Mutating a minibinder against an anti-sigma factor antagonist

The target, an anti-sigma factor antagonist from Planctomycetaceae, possibly a single domain of it: MIHFHTYHLDGSDDVLIVELAGRLDTDSAETFFKRLDEEIENGHVKLVFDCHKLEHVSSLGFGMMIRGHSRVQKVDGAVRFARLEGIIAEAFQVVGFHKLFDNYESVEAAVASVA

The starting binder, 73 residues long: MKIFSEFWEILLEFRDKYGKEEQKRLFNIFADVVDEAGFDASDEEFERLLEKAAETDPAFRELYEELKRRRKQ

The two are predicted to dock like this:
């Protein structure tokens, strides 16, 4: 099960923080993308994924993150990652995401990078 | 999808062959294919979309031809 919580930092209303908790896998990947796409269609195209509570990502889960990237790039948006730690950070390195996406130690740093 | 994973591995294996901007450009082409395919594309549909992208980009075609070579084995 994946939990998808969104908010903004004070003074950064154009950057949506997407806090991910739990497992992004075959059972949750479609729900995750539908929620993400709704936010993009509502105009939220600068996205920070806060990953400190993320426990697992499957190949399909990575695929849905890739789809989100494609959607925002078409409208000059951006995707950043924050607080990738432990096994999840290792998984991102194995799949090469660290060469394709910027990762930040804090949500605040990630938000500043797209301002 | 098995073809998604196979192509993704090829993209990663060849990443050091290209400069940083070319890596990003090729990834963005792949990302567009993934977005067009959606959640429930068959492997056949996904491969067709890869082939379509390969028709218009020589570097991406090199990656697609590697996929085809591995699948013949």
């Amino acid at each position: 099960m994946i939990h998808f919580h969104t908010y903004h930092l004070d003074g950064s209303d154009d950057v949506l923080i997407v806090e991910l908790a739990g497992r992004l896998d075959t059972d949750s990947a479609e729900t995750f993308f539908k929620r993400l796409d709704e936010e993009i269609e509502n105009g939220h195209v600068k996205l920070v994924f806060d990953c400190h509570k993320l426990e697992h990502v499957s190949s399909l889960g990575f695929g849905m993150m890739i789809r989100g990237h494609s959607r925002v790039q078409k409208v000059d948006g951006a995707v950043r990652f924050a607080r990738l730690e432990g096994i999840i950070a290792e998984a991102f390195q194995v799949v090469g995401f660290h060469k394709l996406f910027d990762n930040y130690e804090s949500v605040e740093a990630a938000v500043a990078s797209v301002a | 999808m098995k073809i998604f994973s196979e192509f993704w591995e090829i993209l990663l294996e060849f990443r050091d062959k290209y400069g940083k901007e070319e890596q990003k450009r090729l990834f963005n082409i792949f990302a567009d294919v993934v977005d067009e395919a959606g959640f429930d594309a068959s492997d056949e549909e996904f491969e067709r979309l890869l082939e379509k992208a390969a028709e218009t980009d020589p570097a991406f075609r090199e990656l697609y031809e590697e996929l085809k070579r591995r699948r013949k084995q």

The site on the target is mostly helical. It offers nonpolar residues such as Leu60, Ile66, Val95 and Leu100, the polar His69 and Ser70, a basic cluster of Arg67, Arg71 and Lys74, and the acidic Glu30. None of these binders has been made or tested, and all structures and binding effects are predictions. Each step makes one mutation in the template, the best binder so far, and is judged against it.

Tryptophan 8, in the binder's first helix, rests against the target's Ile66, Val95, Phe97 and Leu100. Would mutating it to leucine make predicted binding worse or better? Better, and this becomes the template. Leu8 only grazes Val95 and Leu100, and the binder's Arg15 loses its packing against the target's Lys99. The contacts do not explain the gain, though a smaller side chain may let the helix settle more comfortably.

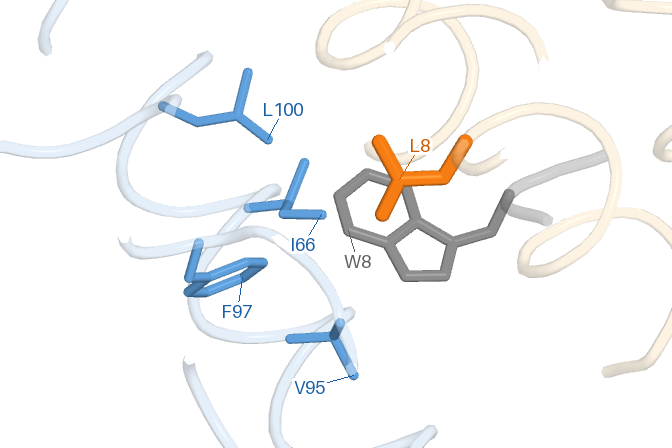
Tryptophan 8 to leucine near the target's Ile66, Val95, Phe97 and Leu100, with the old side chain gray, the new one orange and target residues blue. Each close-up shows one of several predicted models, with close polar atoms joined by dashes; the text counts only contacts that most of the models share.

Aspartate 32, in the second helix, hydrogen-bonds to the target's Ser70. Does mutating it to serine improve the modelled fit? No, predicted binding worsens greatly, and the template stays. The variant has no reliable bound position. Serine is shorter and uncharged, so it probably cannot replace a carboxylate beside the basic cluster.

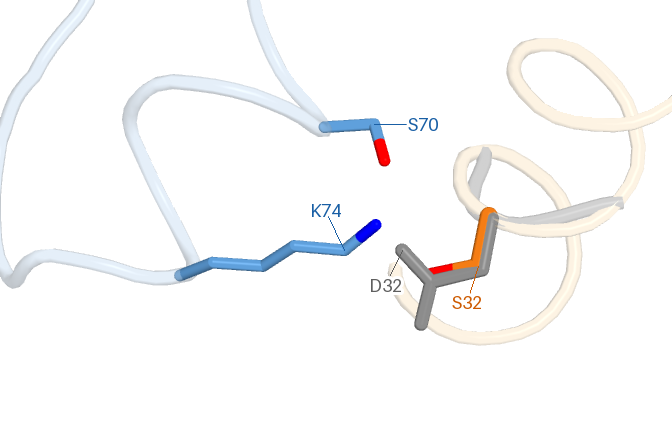
Aspartate 32 to serine, overlaid on the template's pose, with the target's Ser70 and Lys74.

Asparagine 28, on the same helix, hydrogen-bonds to the target's His69 and touches Gln73. Is any binding penalty expected from mutating it to tyrosine? Yes, a large one, so asparagine remains. No dependable complex emerges, perhaps because the bulky ring cannot fit where a compact amide makes its bond.

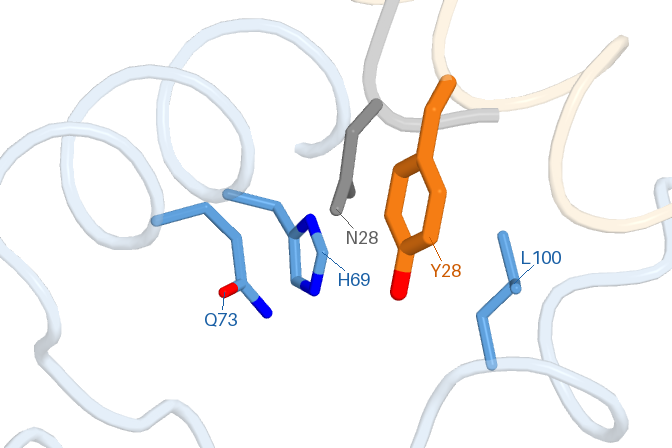
Asparagine 28 to tyrosine, with the target's His69, Gln73 and Leu100.

Leucine 12, in the first helix, lies against the target's Gly96 and Leu100. Does mutating it to lysine increase predicted binding, decrease it or leave it unchanged? It decreases it sharply, and the mutation is dropped. The binder's placement becomes uncertain. A positive charge is probably unwelcome on this nonpolar patch, close to the target's Lys99.

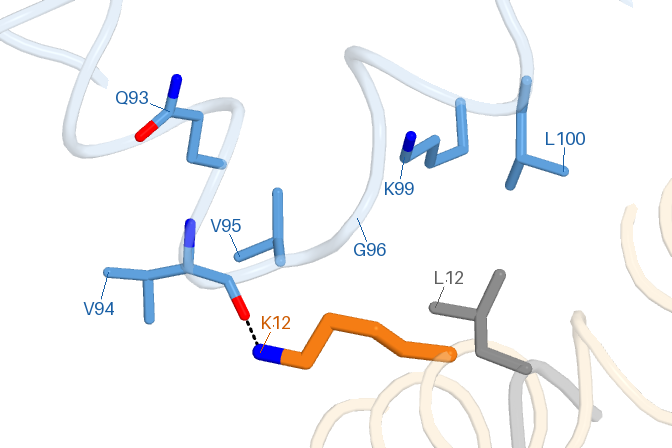
Leucine 12 to lysine, with target residues including Val95, Gly96, Lys99 and Leu100.

Serine 5, in the first helix, has no lasting contact with the target. Would mutating it to methionine give the target a stronger predicted partner? Yes, a stronger one, which becomes the template. Met5 reaches the target's Ser59 and Val95, so its long, flexible side chain appears to cover surface that serine leaves unused.

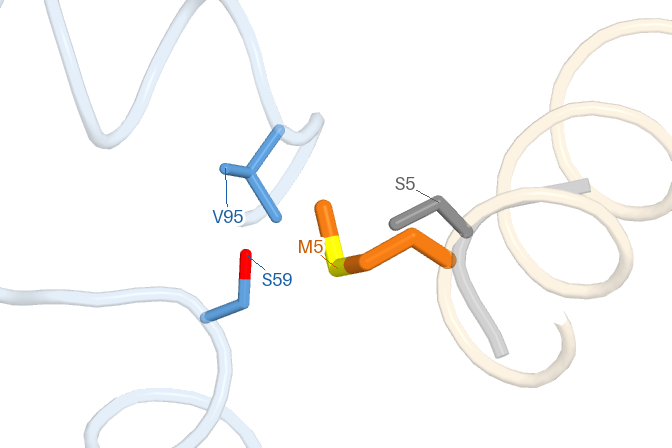
Serine 5 to methionine, with the target's Ser59 and Val95.

Leucine 12 now touches the target's Gly96, Lys99 and Leu100. Would mutating it to alanine make computed binding worse or better? Neither, so the template keeps leucine. Ala12 touches only Gly96, and the binder's Asp35 stops packing against Ser70, but its Leu8 gains contact with the target's Ile66, Phe97 and Leu100. That may compensate. Position 12 seems to tolerate lost bulk much better than added positive charge.

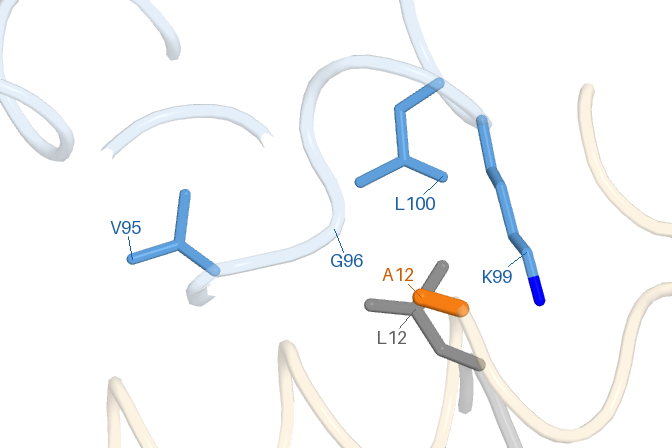
Leucine 12 to alanine, with the target's Val95, Gly96, Lys99 and Leu100.

Aspartate 35, in the second helix, forms salt bridges with the target's Arg67, Arg71 and Lys74 and presses against Ser70 and Arg71. Does mutating it to asparagine improve modelled complementarity? No, predicted binding is far worse, and aspartate stays. The variant finds no convincing pose. Asparagine has nearly the same shape but is neutral, suggesting that charge is part of what this position needs.

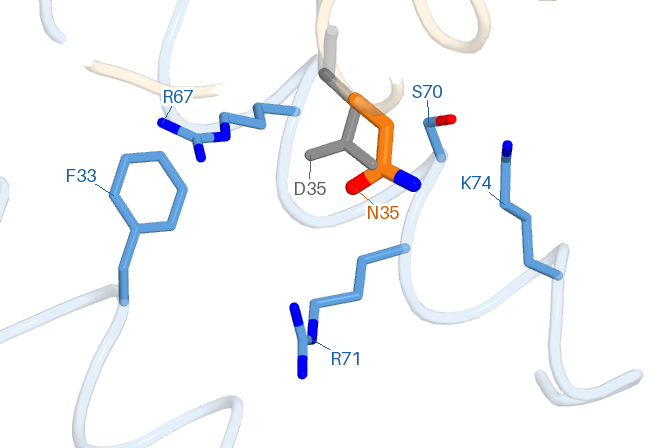
Aspartate 35 to asparagine, with target residues including Arg67, Ser70, Arg71 and Lys74.

Phenylalanine 39, in a binder loop, sits against the target's Glu30 and Met64. Is there a predicted binding penalty from mutating it to leucine? Yes, a penalty, and the template is unchanged. Leu39 keeps those neighbors and adds Leu60. Elsewhere, the binder's Asp32 loses a salt bridge to the target's Lys74, and its Val34 leaves Gly63. The broad ring may seat the adjoining helix better than leucine does.

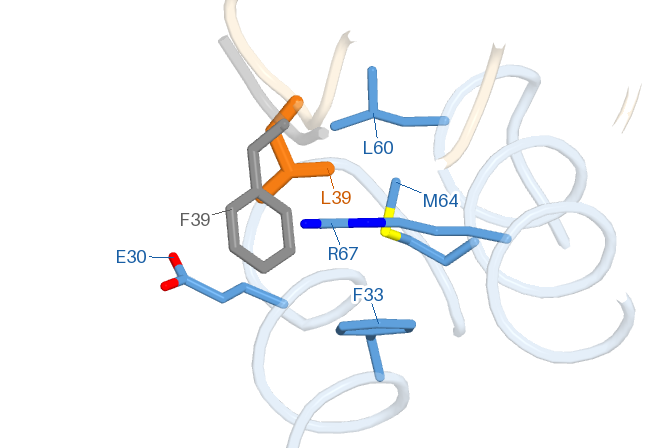
Phenylalanine 39 to leucine, with target residues including Glu30, Leu60 and Met64.

Aspartate 35 still pairs with the target's Arg67, Arg71 and Lys74. With a mutation to glutamate, is predicted binding increased, decreased or unchanged? Greatly decreased, so the template holds. No trustworthy pose is found even though the charge survives. The extra methylene probably pushes the carboxylate out of place, implying that length matters too.

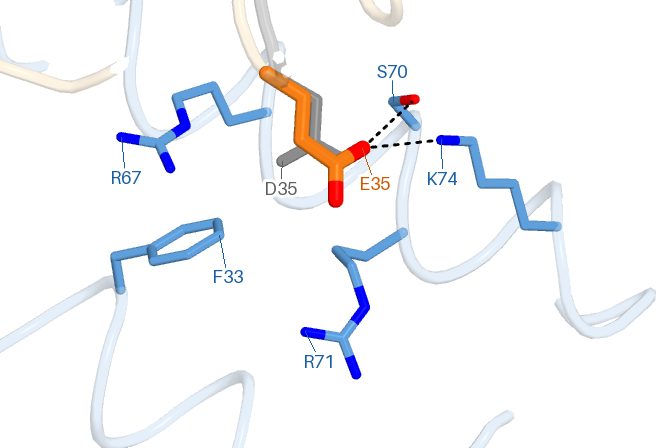
Aspartate 35 to glutamate, with target residues including Arg67, Ser70, Arg71 and Lys74.

Phenylalanine 27, in the second helix, nestles among the target's Ile66, His69, Leu100 and Phe101. Does mutating it to alanine make a stronger partner in the model? No, a much weaker one, and it is set aside. The binder no longer docks reliably. A methyl group presumably leaves this largely hydrophobic surface unfilled.

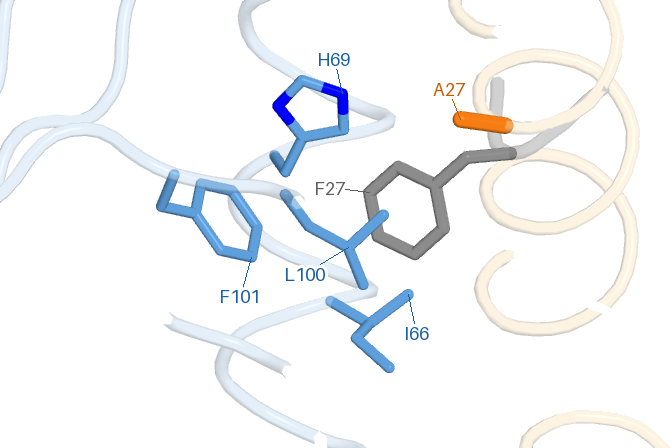
Phenylalanine 27 to alanine, overlaid on the template's pose, with the target's Ile66, His69, Leu100 and Phe101.

Phenylalanine 4, in the first helix, contacts the target's Gly63 and Ile66. Would mutating it to methionine make expected binding worse or better? Better, and Met4 joins Met5 and Leu8 in the template. It touches only Gly63, while the binder's Leu8 gains packing on the target's Leu100 and its Asp35 loses the bridge to Lys74. These mixed changes give no clear explanation, although a flexible chain may fit against the target's helix more easily than a rigid ring.

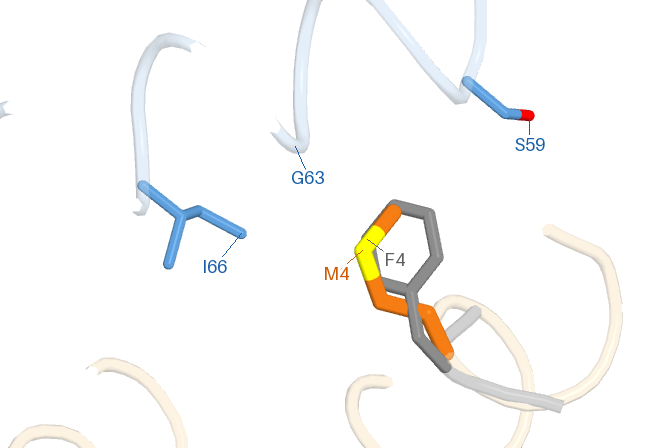
Phenylalanine 4 to methionine, with the target's Ser59, Gly63 and Ile66.

Arginine 15, in the first helix, just brushes the target's Lys99. Does mutating it to lysine improve the modelled interface? No, predicted binding is about the same, and arginine is retained. Lys15 makes no steady contact. The swap keeps the charge at a peripheral position, so there is probably little to gain or lose.

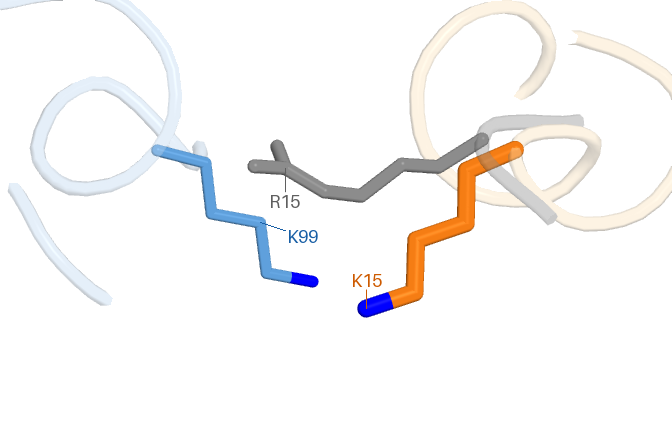
Arginine 15 to lysine, with the target's Lys99.

Phenylalanine 27 remains against the target's Ile66, His69, Leu100 and Phe101. Does mutating it to histidine carry a computed binding penalty? Yes, a heavy one, so phenylalanine stays. The complex cannot be modelled with confidence. Histidine is aromatic but smaller and more polar, and together with the alanine result this points to a need for nonpolar bulk.

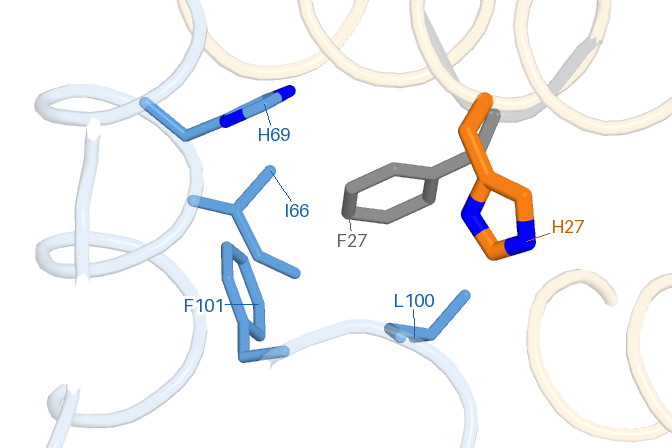
Phenylalanine 27 to histidine, overlaid on the template's pose, with the target's Ile66, His69, Leu100 and Phe101.

Lysine 24, in the second helix, has no consistent contact with the target. Does mutating it to arginine raise predicted binding, lower it or leave it unchanged? It is essentially unchanged, and so is the template. Arg24 makes no consistent contact either, which is probably why the exchange matters so little.

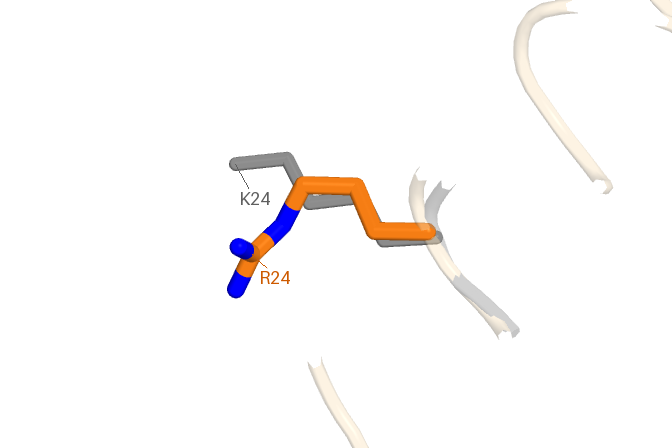
Lysine 24 to arginine, with no target residue near enough to draw.

Phenylalanine 39 now leans on the target's Glu30 and Leu60. Would mutating it to glutamate give a stronger predicted partner? No, a far weaker one, which is not kept. Glu39 still touches Glu30, bringing like charges together, and loses Leu60. The binder's Asp35 regains its bridge to the target's Lys74, but repulsion and lost hydrophobic packing probably outweigh that.

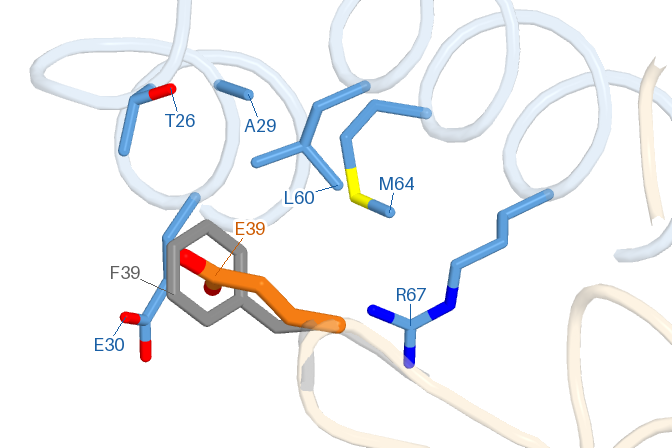
Phenylalanine 39 to glutamate, with target residues including Glu30, Leu60, Met64 and Arg67.

Aspartate 35 in this template bridges to the target's Arg67 and Arg71 and touches Ser70. Would mutating it to glutamine make modelled binding worse or better? Much worse, and the template stands. No reliable pose appears. Glutamine both removes the charge and adds length, each apparently costly on its own.

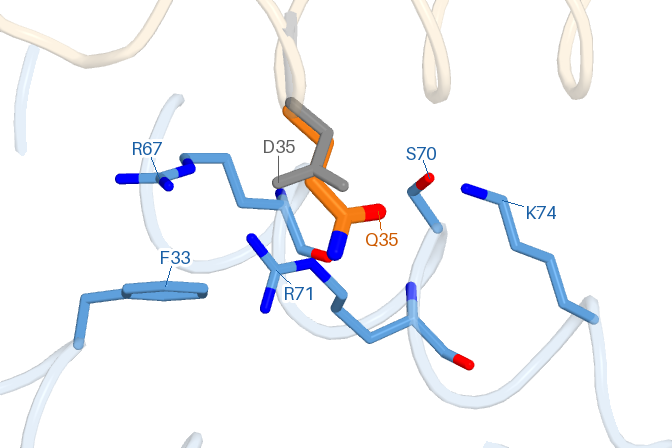
Aspartate 35 to glutamine, overlaid on the template's pose, with target residues including Arg67, Ser70 and Arg71.

Does mutating aspartate 35 to threonine, beside those same target residues, improve the computed fit? No, predicted binding falls steeply, and aspartate is kept. The binder's position is again uncertain. Threonine is short, but its neutral hydroxyl cannot form salt bridges, so this spot seems to need small size and negative charge together.

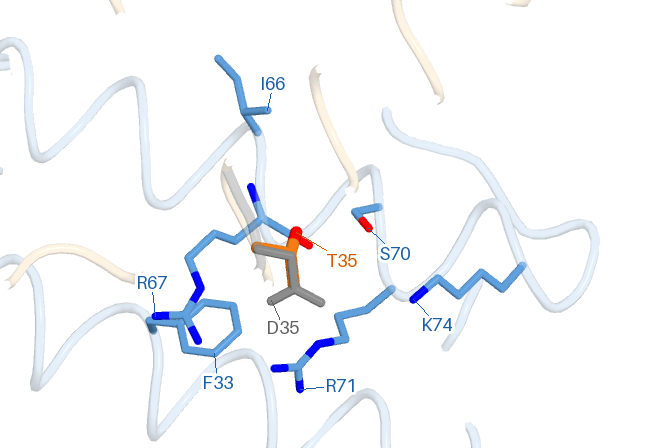
Aspartate 35 to threonine, overlaid on the template's pose, with target residues including Arg67, Ser70 and Arg71.

The best design carries tryptophan 8 to leucine, serine 5 to methionine and phenylalanine 4 to methionine. It is predicted to bind far better than the starting binder, with a confidently modelled interface.

Its sequence: MKIMMEFLEILLEFRDKYGKEEQKRLFNIFADVVDEAGFDASDEEFERLLEKAAETDPAFRELYEELKRRRKQ

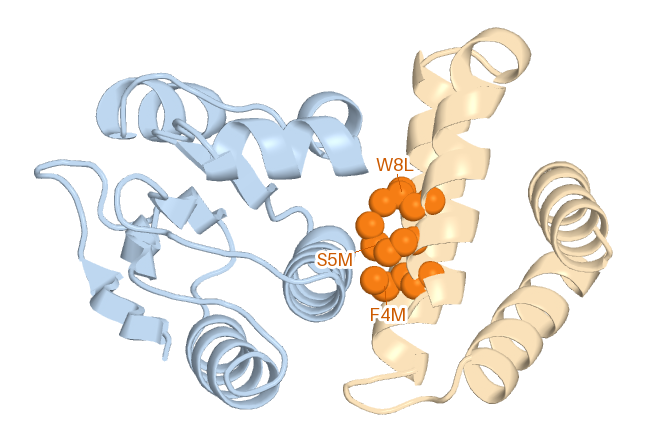
The final complex, with the target pale blue, the binder pale orange and the mutated side chains as orange spheres.

Against this target, the predictions favor a second helix that keeps Phe27 on the surface around the target's Ile66 and Leu100, Asn28 bonded to His69, Asp32 bonded to Ser70, and Asp35 paired with Arg67 and Arg71. They favor an aromatic ring at binder position 39, and nonaromatic hydrophobic side chains on the first helix: methionine at 4 and 5 and leucine at 8. Position 12 accepts leucine or alanine, and 15 and 24 accept lysine or arginine. They argue against positive charge at 12, negative charge at 39, a small or polar residue at 27, a bulky ring at 28, serine at 32, and lengthening or neutralizing Asp35.